Editing a minibinder against a DUF2147 domain protein

We start with a 64-residue minibinder that lies against its target with an N-terminal loop and two helices. The target is a DUF2147 domain-containing protein from Pseudomonadota.

The target's sequence is: MKNATRATLLALACALLTPAAWAQSAAGTWKTIDDETKQAKALVQISEGADGQLSGRIVKLFNKPDAVCEKCDGANKGKPINGLTIVWGLKKDGEVWNGGEILDPKSGKVYSAKMKLVDGGSKLEVRGFLGVSLLGRTQVWERQ

The starting design is: SPNSPWLPRFKSNEEAIRLYRLYKRELKRDGFSPKEIAAYLRAQREIARRQLQSPALIRELKRQ

This is the structural model for those sequences.
Amino acid sequence: MKNATRATLLALACALLTPAAWAQSAAGTWKTIDDETKQAKALVQISEGADGQLSGRIVKLFNKPDAVCEKCDGANKGKPINGLTIVWGLKKDGEVWNGGEILDPKSGKVYSAKMKLVDGGSKLEVRGFLGVSLLGRTQVWERQ
Amino acid sequence: SPNSPWLPRFKSNEEAIRLYRLYKRELKRDGFSPKEIAAYLRAQREIARRQLQSPALIRELKRQ
Repeated sequence: MKNATRATLLALACALLTPAAWAQSAAGTWKTIDDETKQAKALVQISEGADGQLSGRIVKLFNKPDAVCEKCDGANKGKPINGLTIVWGLKKDGEVWNGGEILDPKSGKVYSAKMKLVDGGSKLEVRGFLGVSLLGRTQVWERQ
Repeated sequence: SPNSPWLPRFKSNEEAIRLYRLYKRELKRDGFSPKEIAAYLRAQREIARRQLQSPALIRELKRQ
């Protein structure tokens, strides 16, 4: 009885110490911030597809909730920005998600994208760029 | 748009010149060809032109 009790507590402690590496994910709801005004712009829901790629859809606009993607190309032209998929194709590459694209709905332009979790996973660094990462800009989104 | 959240934001002519020199140096270090470097620097000049609207800056960047 005493040895079985110790073995049970050790097994439970080992289970509680399993790595949380599989819980570290950019999936979830993120608040986007205008880096010049510091005001919230949107909520983006990031999800992982069956192929392991991340995508992100706008689920709320804090300003002009009825705005449409007037300058978008293809199937996105004229669609409501609320509900629009704006980031896609991100694949895990070590500690970053890489190889994706991000749409700026205001201009209709698409940039290369990468992202990584920072501040213990409470914030997401999202970088959009043209060709090379140096010709780009990083935004910091906040987990909701 | 030059005000896109994914394009570089240049706050002054001095900052644009400093970043232009930095990007040129880093592209050379990373092994890009002169033709590729010229194309990227041309794109950076156009972004700076639209944001700062300074013909003197563009002349200076071309001199670099």

Every structure and outcome here is a computed prediction, and none has been measured in an experiment.

The binder's loop, from S4 to R9, runs along target strands bearing Y111, R137 and Q139. Its helices meet a greasy target loop that includes L130, G131, V132, L134 and L135. In each round, a script edits the best design so far, which we call the baseline. Edits are always to the binder.

Round 1 pairs P5W with R9S. P5 rests against the target's Q139 and hydrogen-bonds to it through the backbone, while R9 leans on the target's R137 and forms a salt bridge with its E36. The pair is predicted to impair binding severely, and no reliable pose emerges. Losing a rigid proline or losing a charge pair could each be responsible, and we cannot separate them here.

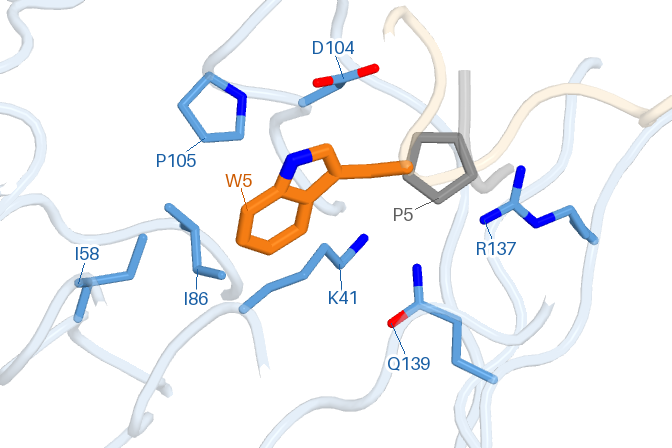
P5W near the target's D104, R137 and Q139, with the old side chain in gray, the new one in orange and target residues in blue. These views use one predicted model apiece and draw its polar contacts as dashes; the text counts only contacts that most of the models share.

Round 2 tries E26M in the first helix, where the glutamate lies against the target's L134. By the score, the variant is level with the baseline, so we keep glutamate. Methionine touches the same leucine, which suggests that this contact uses the side chain's carbon stem and has little need of its charge.

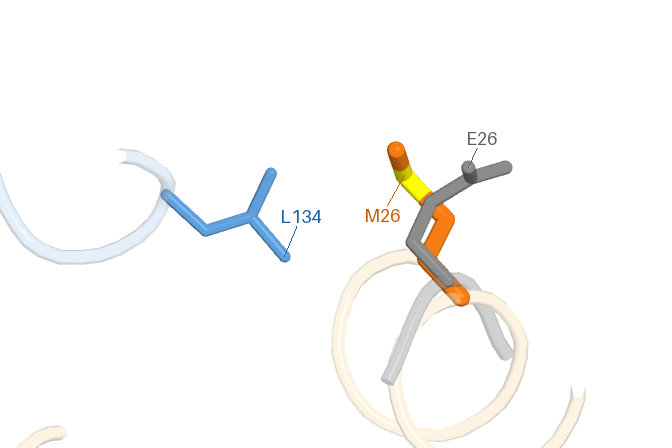
E26M beside the target's L134.

In round 3 the edit is W6Y. The tryptophan is surrounded by the target's I102, Y111, V126, R127, G128, Q139 and W141, and its backbone hydrogen-bonds with that of R137. Tyrosine underperforms badly in silico, and the model cannot place the binder with confidence. A single ring probably fills less of this pocket, and it brings a hydroxyl into largely nonpolar surroundings.

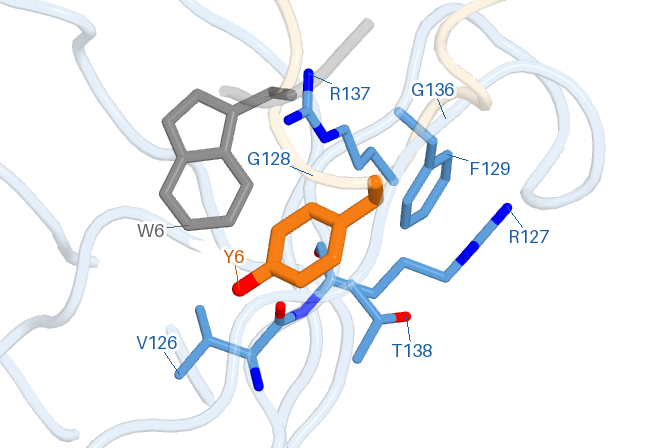
W6Y laid onto the earlier design's pose, with target residues including V126, R127, G128 and R137.

Next door, round 4 makes L7K, replacing a leucine that nestles against the target's Y111 and L130. This is computed to be highly unfavorable, with no dependable binding mode. A flexible, charged side chain may be a poor partner for that ring and that leucine.

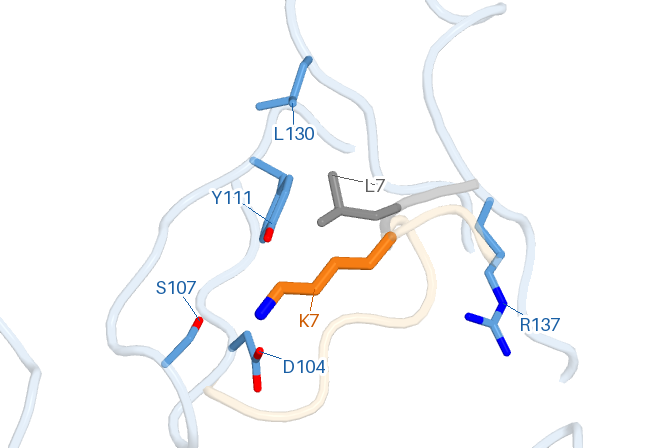
L7K laid onto the earlier design's pose, near the target's D104, Y111 and L130.

Round 5 edits both helices, with L27W and Y40I. L27 touches the target's V132, and Y40 covers G131 and V132. The result is far inferior by the score, and its placement is uncertain. One side chain grows while the other shrinks, so the fit around the target loop could be spoiled from either side.

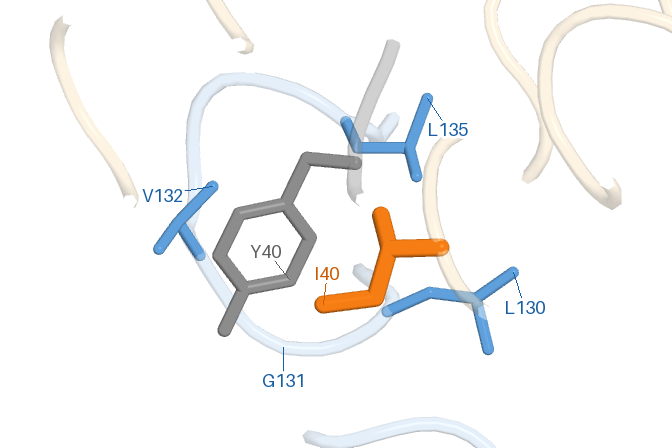
Y40I with the target's L130, G131, V132 and L135.

For round 6 we have R9Y alone, at the arginine that pairs with the target's E36 and lies along its R137. Predicted binding is greatly impaired, and no convincing pose remains. Tyrosine, like the earlier serine, cannot form the salt bridge, so a need for positive charge here would fit both rounds.

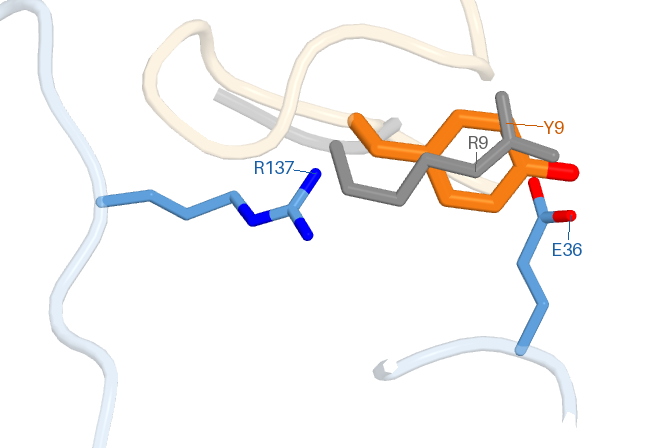
R9Y near the target's E36 and R137.

Round 7 returns to the glutamate beside the target's L134, with E26P. The variant falls far short of the baseline in silico and has no trustworthy pose. Since methionine is tolerated, the likely trouble is the backbone: proline lacks the amide hydrogen that a helix needs for its regular hydrogen bonds.

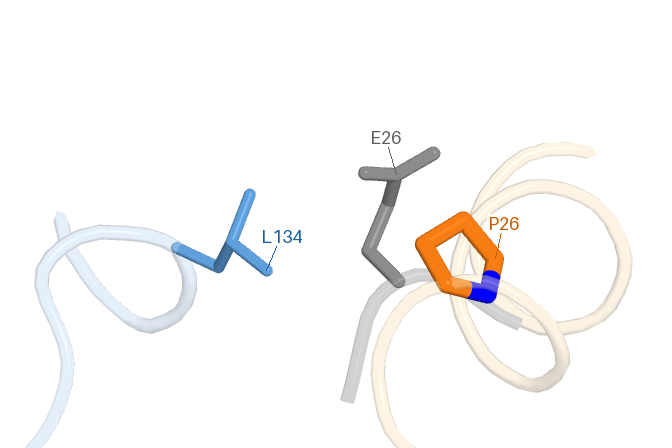
E26P laid onto the earlier design's pose, beside the target's L134.

Round 8 makes I47P in the second helix, where isoleucine meets the target's L135. The edit is computed to be strongly unfavorable, and the docking becomes uncertain. Proline may disturb this helix as well as giving up a hydrophobic contact, so we learn little about isoleucine itself.

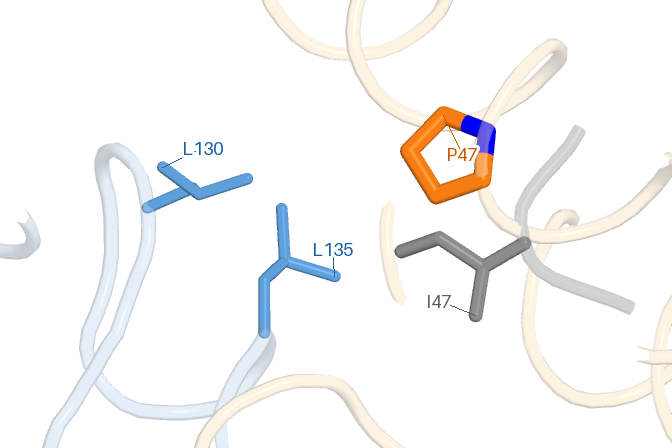
I47P with the target's L130 and L135.

In round 9, W6F comes together with L7T. The tryptophan occupies the pocket around the target's I102 and V126, and the leucine touches Y111 and L130. Together they underperform by a wide margin in silico, leaving no credible pose. Both replacements are smaller and plausibly leave gaps, though neither can be blamed individually.

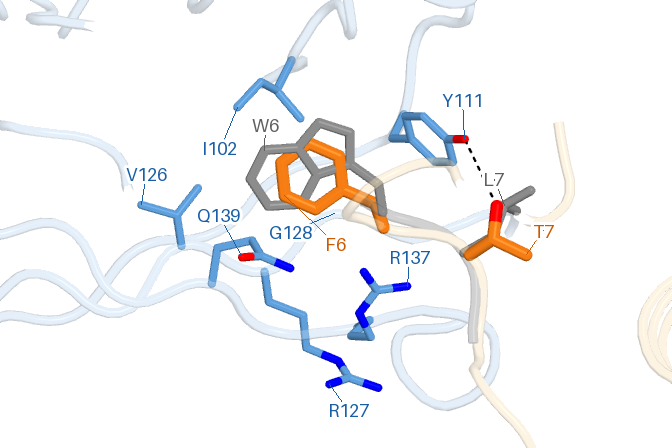
W6F and L7T among target residues including I102, Y111, V126 and Q139.

Round 10 reverses a charge with E26K, again at the contact with the target's L134. Predicted binding is essentially unchanged, and the baseline stays. Lysine still lies on L134, although the binder's Y23 loses its hydrogen bond to that residue's backbone. Acidic, neutral and basic side chains now perform alike here, presumably because all three are long and sit well in a helix.

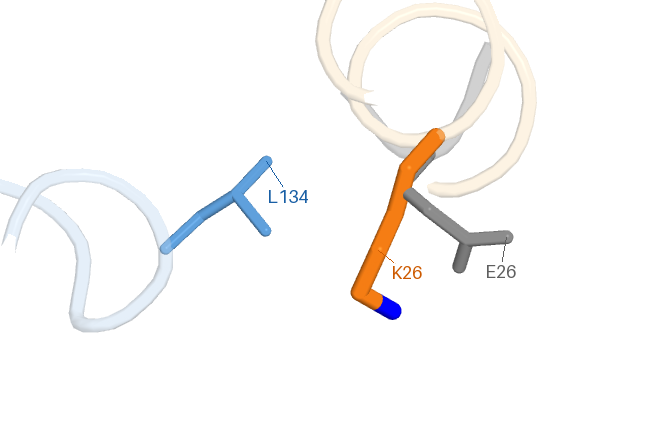
E26K beside the target's L134.

Round 11 tries L7F, putting a ring where leucine meets the target's Y111 and L130. It is much inferior by the score, and the model finds no placement it can trust. Hydrophobicity alone does not seem to be enough, and phenylalanine may be too bulky for the space.

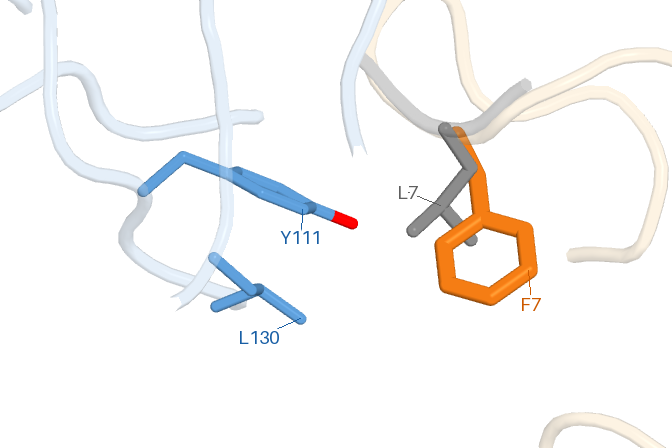
L7F with the target's Y111 and L130.

Round 12 is P5K, at the proline that rests on and hydrogen-bonds to the target's Q139. This single edit is predicted to impair binding sharply, with no well-defined pose. Lysine has the same backbone carbonyl to offer, so proline's shape and rigidity probably matter, perhaps by positioning the neighboring tryptophan. That would also fit round 1.

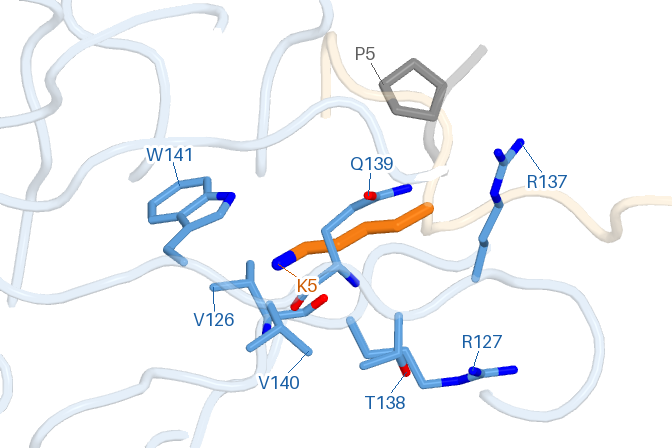
P5K laid onto the earlier design's pose, near target residues including R137, Q139 and W141.

In round 13 we see S4V. The serine hydrogen-bonds to the target's Y111 and, through its backbone, to R137. Valine is computed to be very unfavorable, and the binder again lacks a reliable position. With no hydroxyl and a branched shape, it likely forfeits the bond to Y111 and may crowd the spot.

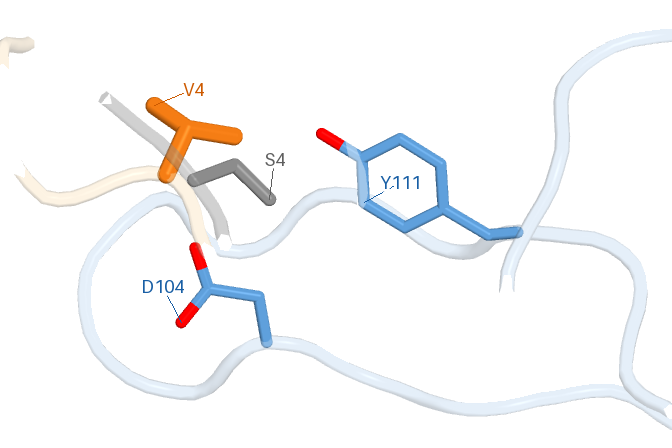
S4V near the target's D104 and Y111.

Round 14 makes S54D, in a binder loop that has no consistent contact with the target. The variant far outperforms the baseline in silico and takes its place.

The aspartate stays clear of the target too, but the interface shifts. The binder's Y23 moves its hydrogen bond from the backbone of the target's L134 to that of L130, and now lies against V132. The binder's L7 lets go of L130, Y40 lets go of V132, and R9 comes close to the like charge of the target's R137. These changes do not explain how a distant edit helps. Aspartate might steady the binder's own fold, but that is conjecture.

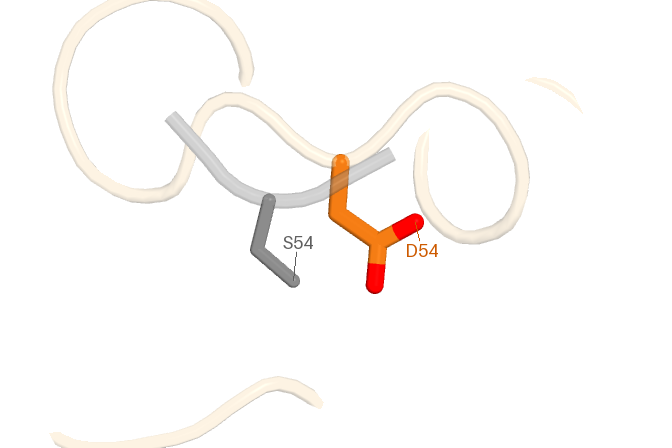
S54D, with no target residue close enough to be drawn.

Building on S54D, round 15 adds K35E and A39Y in the second helix, where neither original residue keeps contact with the target. The pair is predicted to improve binding and joins the baseline. Neither new side chain makes a lasting target contact, so the interface offers no explanation, and we cannot say which edit deserves the credit.

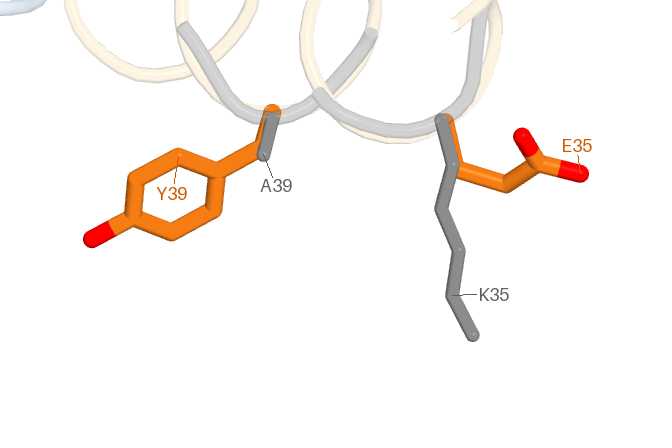
K35E and A39Y, with no target residue near enough to be shown.

Round 16 tests Y40V. In the current baseline, this tyrosine lies over the target's L130 and G131. Valine is far inferior by the score, and tyrosine stays.

Here we do have a pose to read. Valine touches the target's V132 instead, and several starting contacts return: the binder's L7 with L130, I47 with L135, and Y23 with the backbone of L134. Meanwhile Y23 loses its hold on L130 and V132, and L7 loses a backbone hydrogen bond to the target's R137. A broad ring probably covers the glycine in a way that a short, branched side chain cannot, which would also fit the isoleucine in round 5.

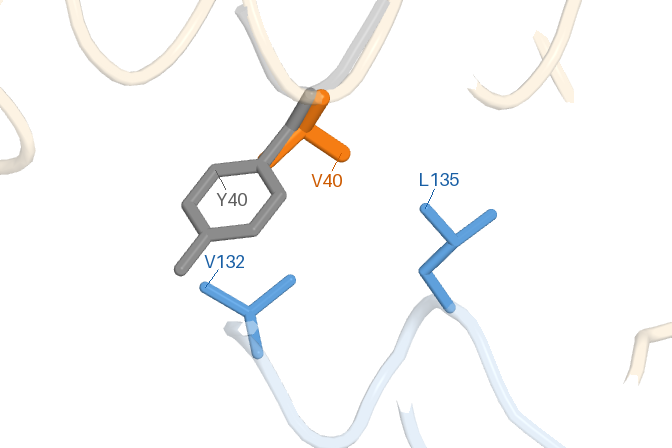
Y40V with the target's V132 and L135, the old binder laid onto the new pose.

One helical turn along, round 17 makes A43F, at an alanine that only grazes the target's L130. This is computed to be unfavorable by a large margin, and we keep alanine. The phenylalanine does reach both K109 and L130 on the target, so added contact is no guarantee of a gain. Its bulk may interfere with how the helix settles against the loop.

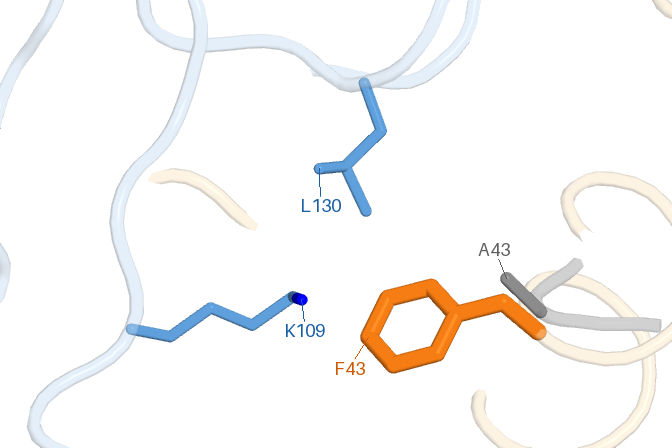
A43F with the target's K109 and L130.

Round 18 brings L7H. At this stage the leucine lies against the target's Y111, and its backbone hydrogen-bonds to R137. Histidine outperforms it in silico, and the edit is carried forward.

H7 both rests on Y111 and hydrogen-bonds to it. The binder's F10 and L19 gain contact with the target's L135, and L27 with G131. In exchange, the backbone bonds from positions 4 and 7 to R137 disappear, as do the contacts of W6 with the target's W141 and P8 with its G136. A compact, polar ring may suit Y111 by combining packing with a hydrogen bond in a way that lysine, threonine and phenylalanine do not. Those were tried on the starting design, however, so the background may also matter.

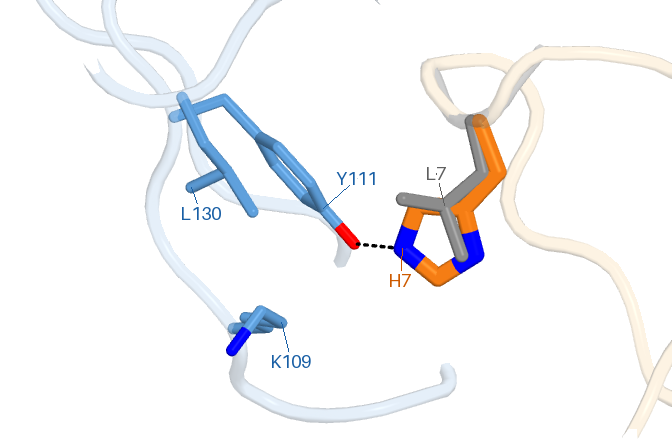
L7H with the target's K109, Y111 and L130.

Round 19 tries Q53G, at a loop glutamine with no regular target contact. The score shows no real difference, so glutamine remains. Glycine makes no steady contact either, and this side chain appears to matter little, even though it sits right next to D54.

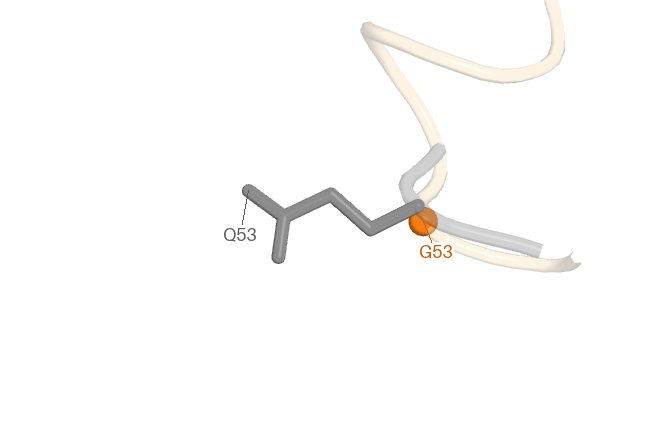
Q53G, with no target residue close enough to appear.

The best design overall is the one from round 18, carrying L7H, K35E, A39Y and S54D. It is far superior to the start by the score, and its interface is predicted with confidence.

Its sequence is: SPNSPWHPRFKSNEEAIRLYRLYKRELKRDGFSPEEIAYYLRAQREIARRQLQDPALIRELKRQ

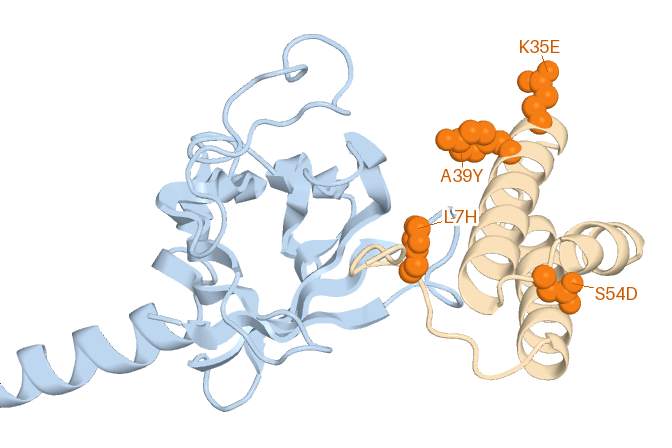
The whole final complex, with the target in pale blue, the binder in pale orange and the side chains that differ from the start as orange spheres.

So what does this target want from a binder? Along its strands, the predictions favor a closely fitted loop. That means a small hydrogen-bonding serine at binder position 4 and a histidine at 7, both engaging the target's Y111, and a proline at 5 against Q139. It also means a tryptophan at 6 to fill the pocket by I102, V126 and G128, and an arginine at 9 to pair with the target's E36.

Around the target loop from L130 to L135, the predictions favor a mostly hydrophobic cradle. The binder's Y40 lays a broad ring over L130 and G131, and Y23 adds a hydrogen bond to the backbone of L130. The binder's L27 and F32 meet G131 and V132, while P8, F10, L19 and Q44 surround L135, though most of these positions are untested on their own. Position 26 accepts long side chains regardless of charge, and position 43 does better small. Away from the interface, aspartate at 54 and the pair of E35 and Y39 are favored, for reasons the contacts do not reveal.

The predictions argue against proline at helical positions 26 and 47, smaller side chains at 6 or 40, lysine or phenylalanine at 7, and a bulky ring at 43. They also weigh against giving up the binder's hydroxyl at 4, its proline at 5 or its salt bridge at 9.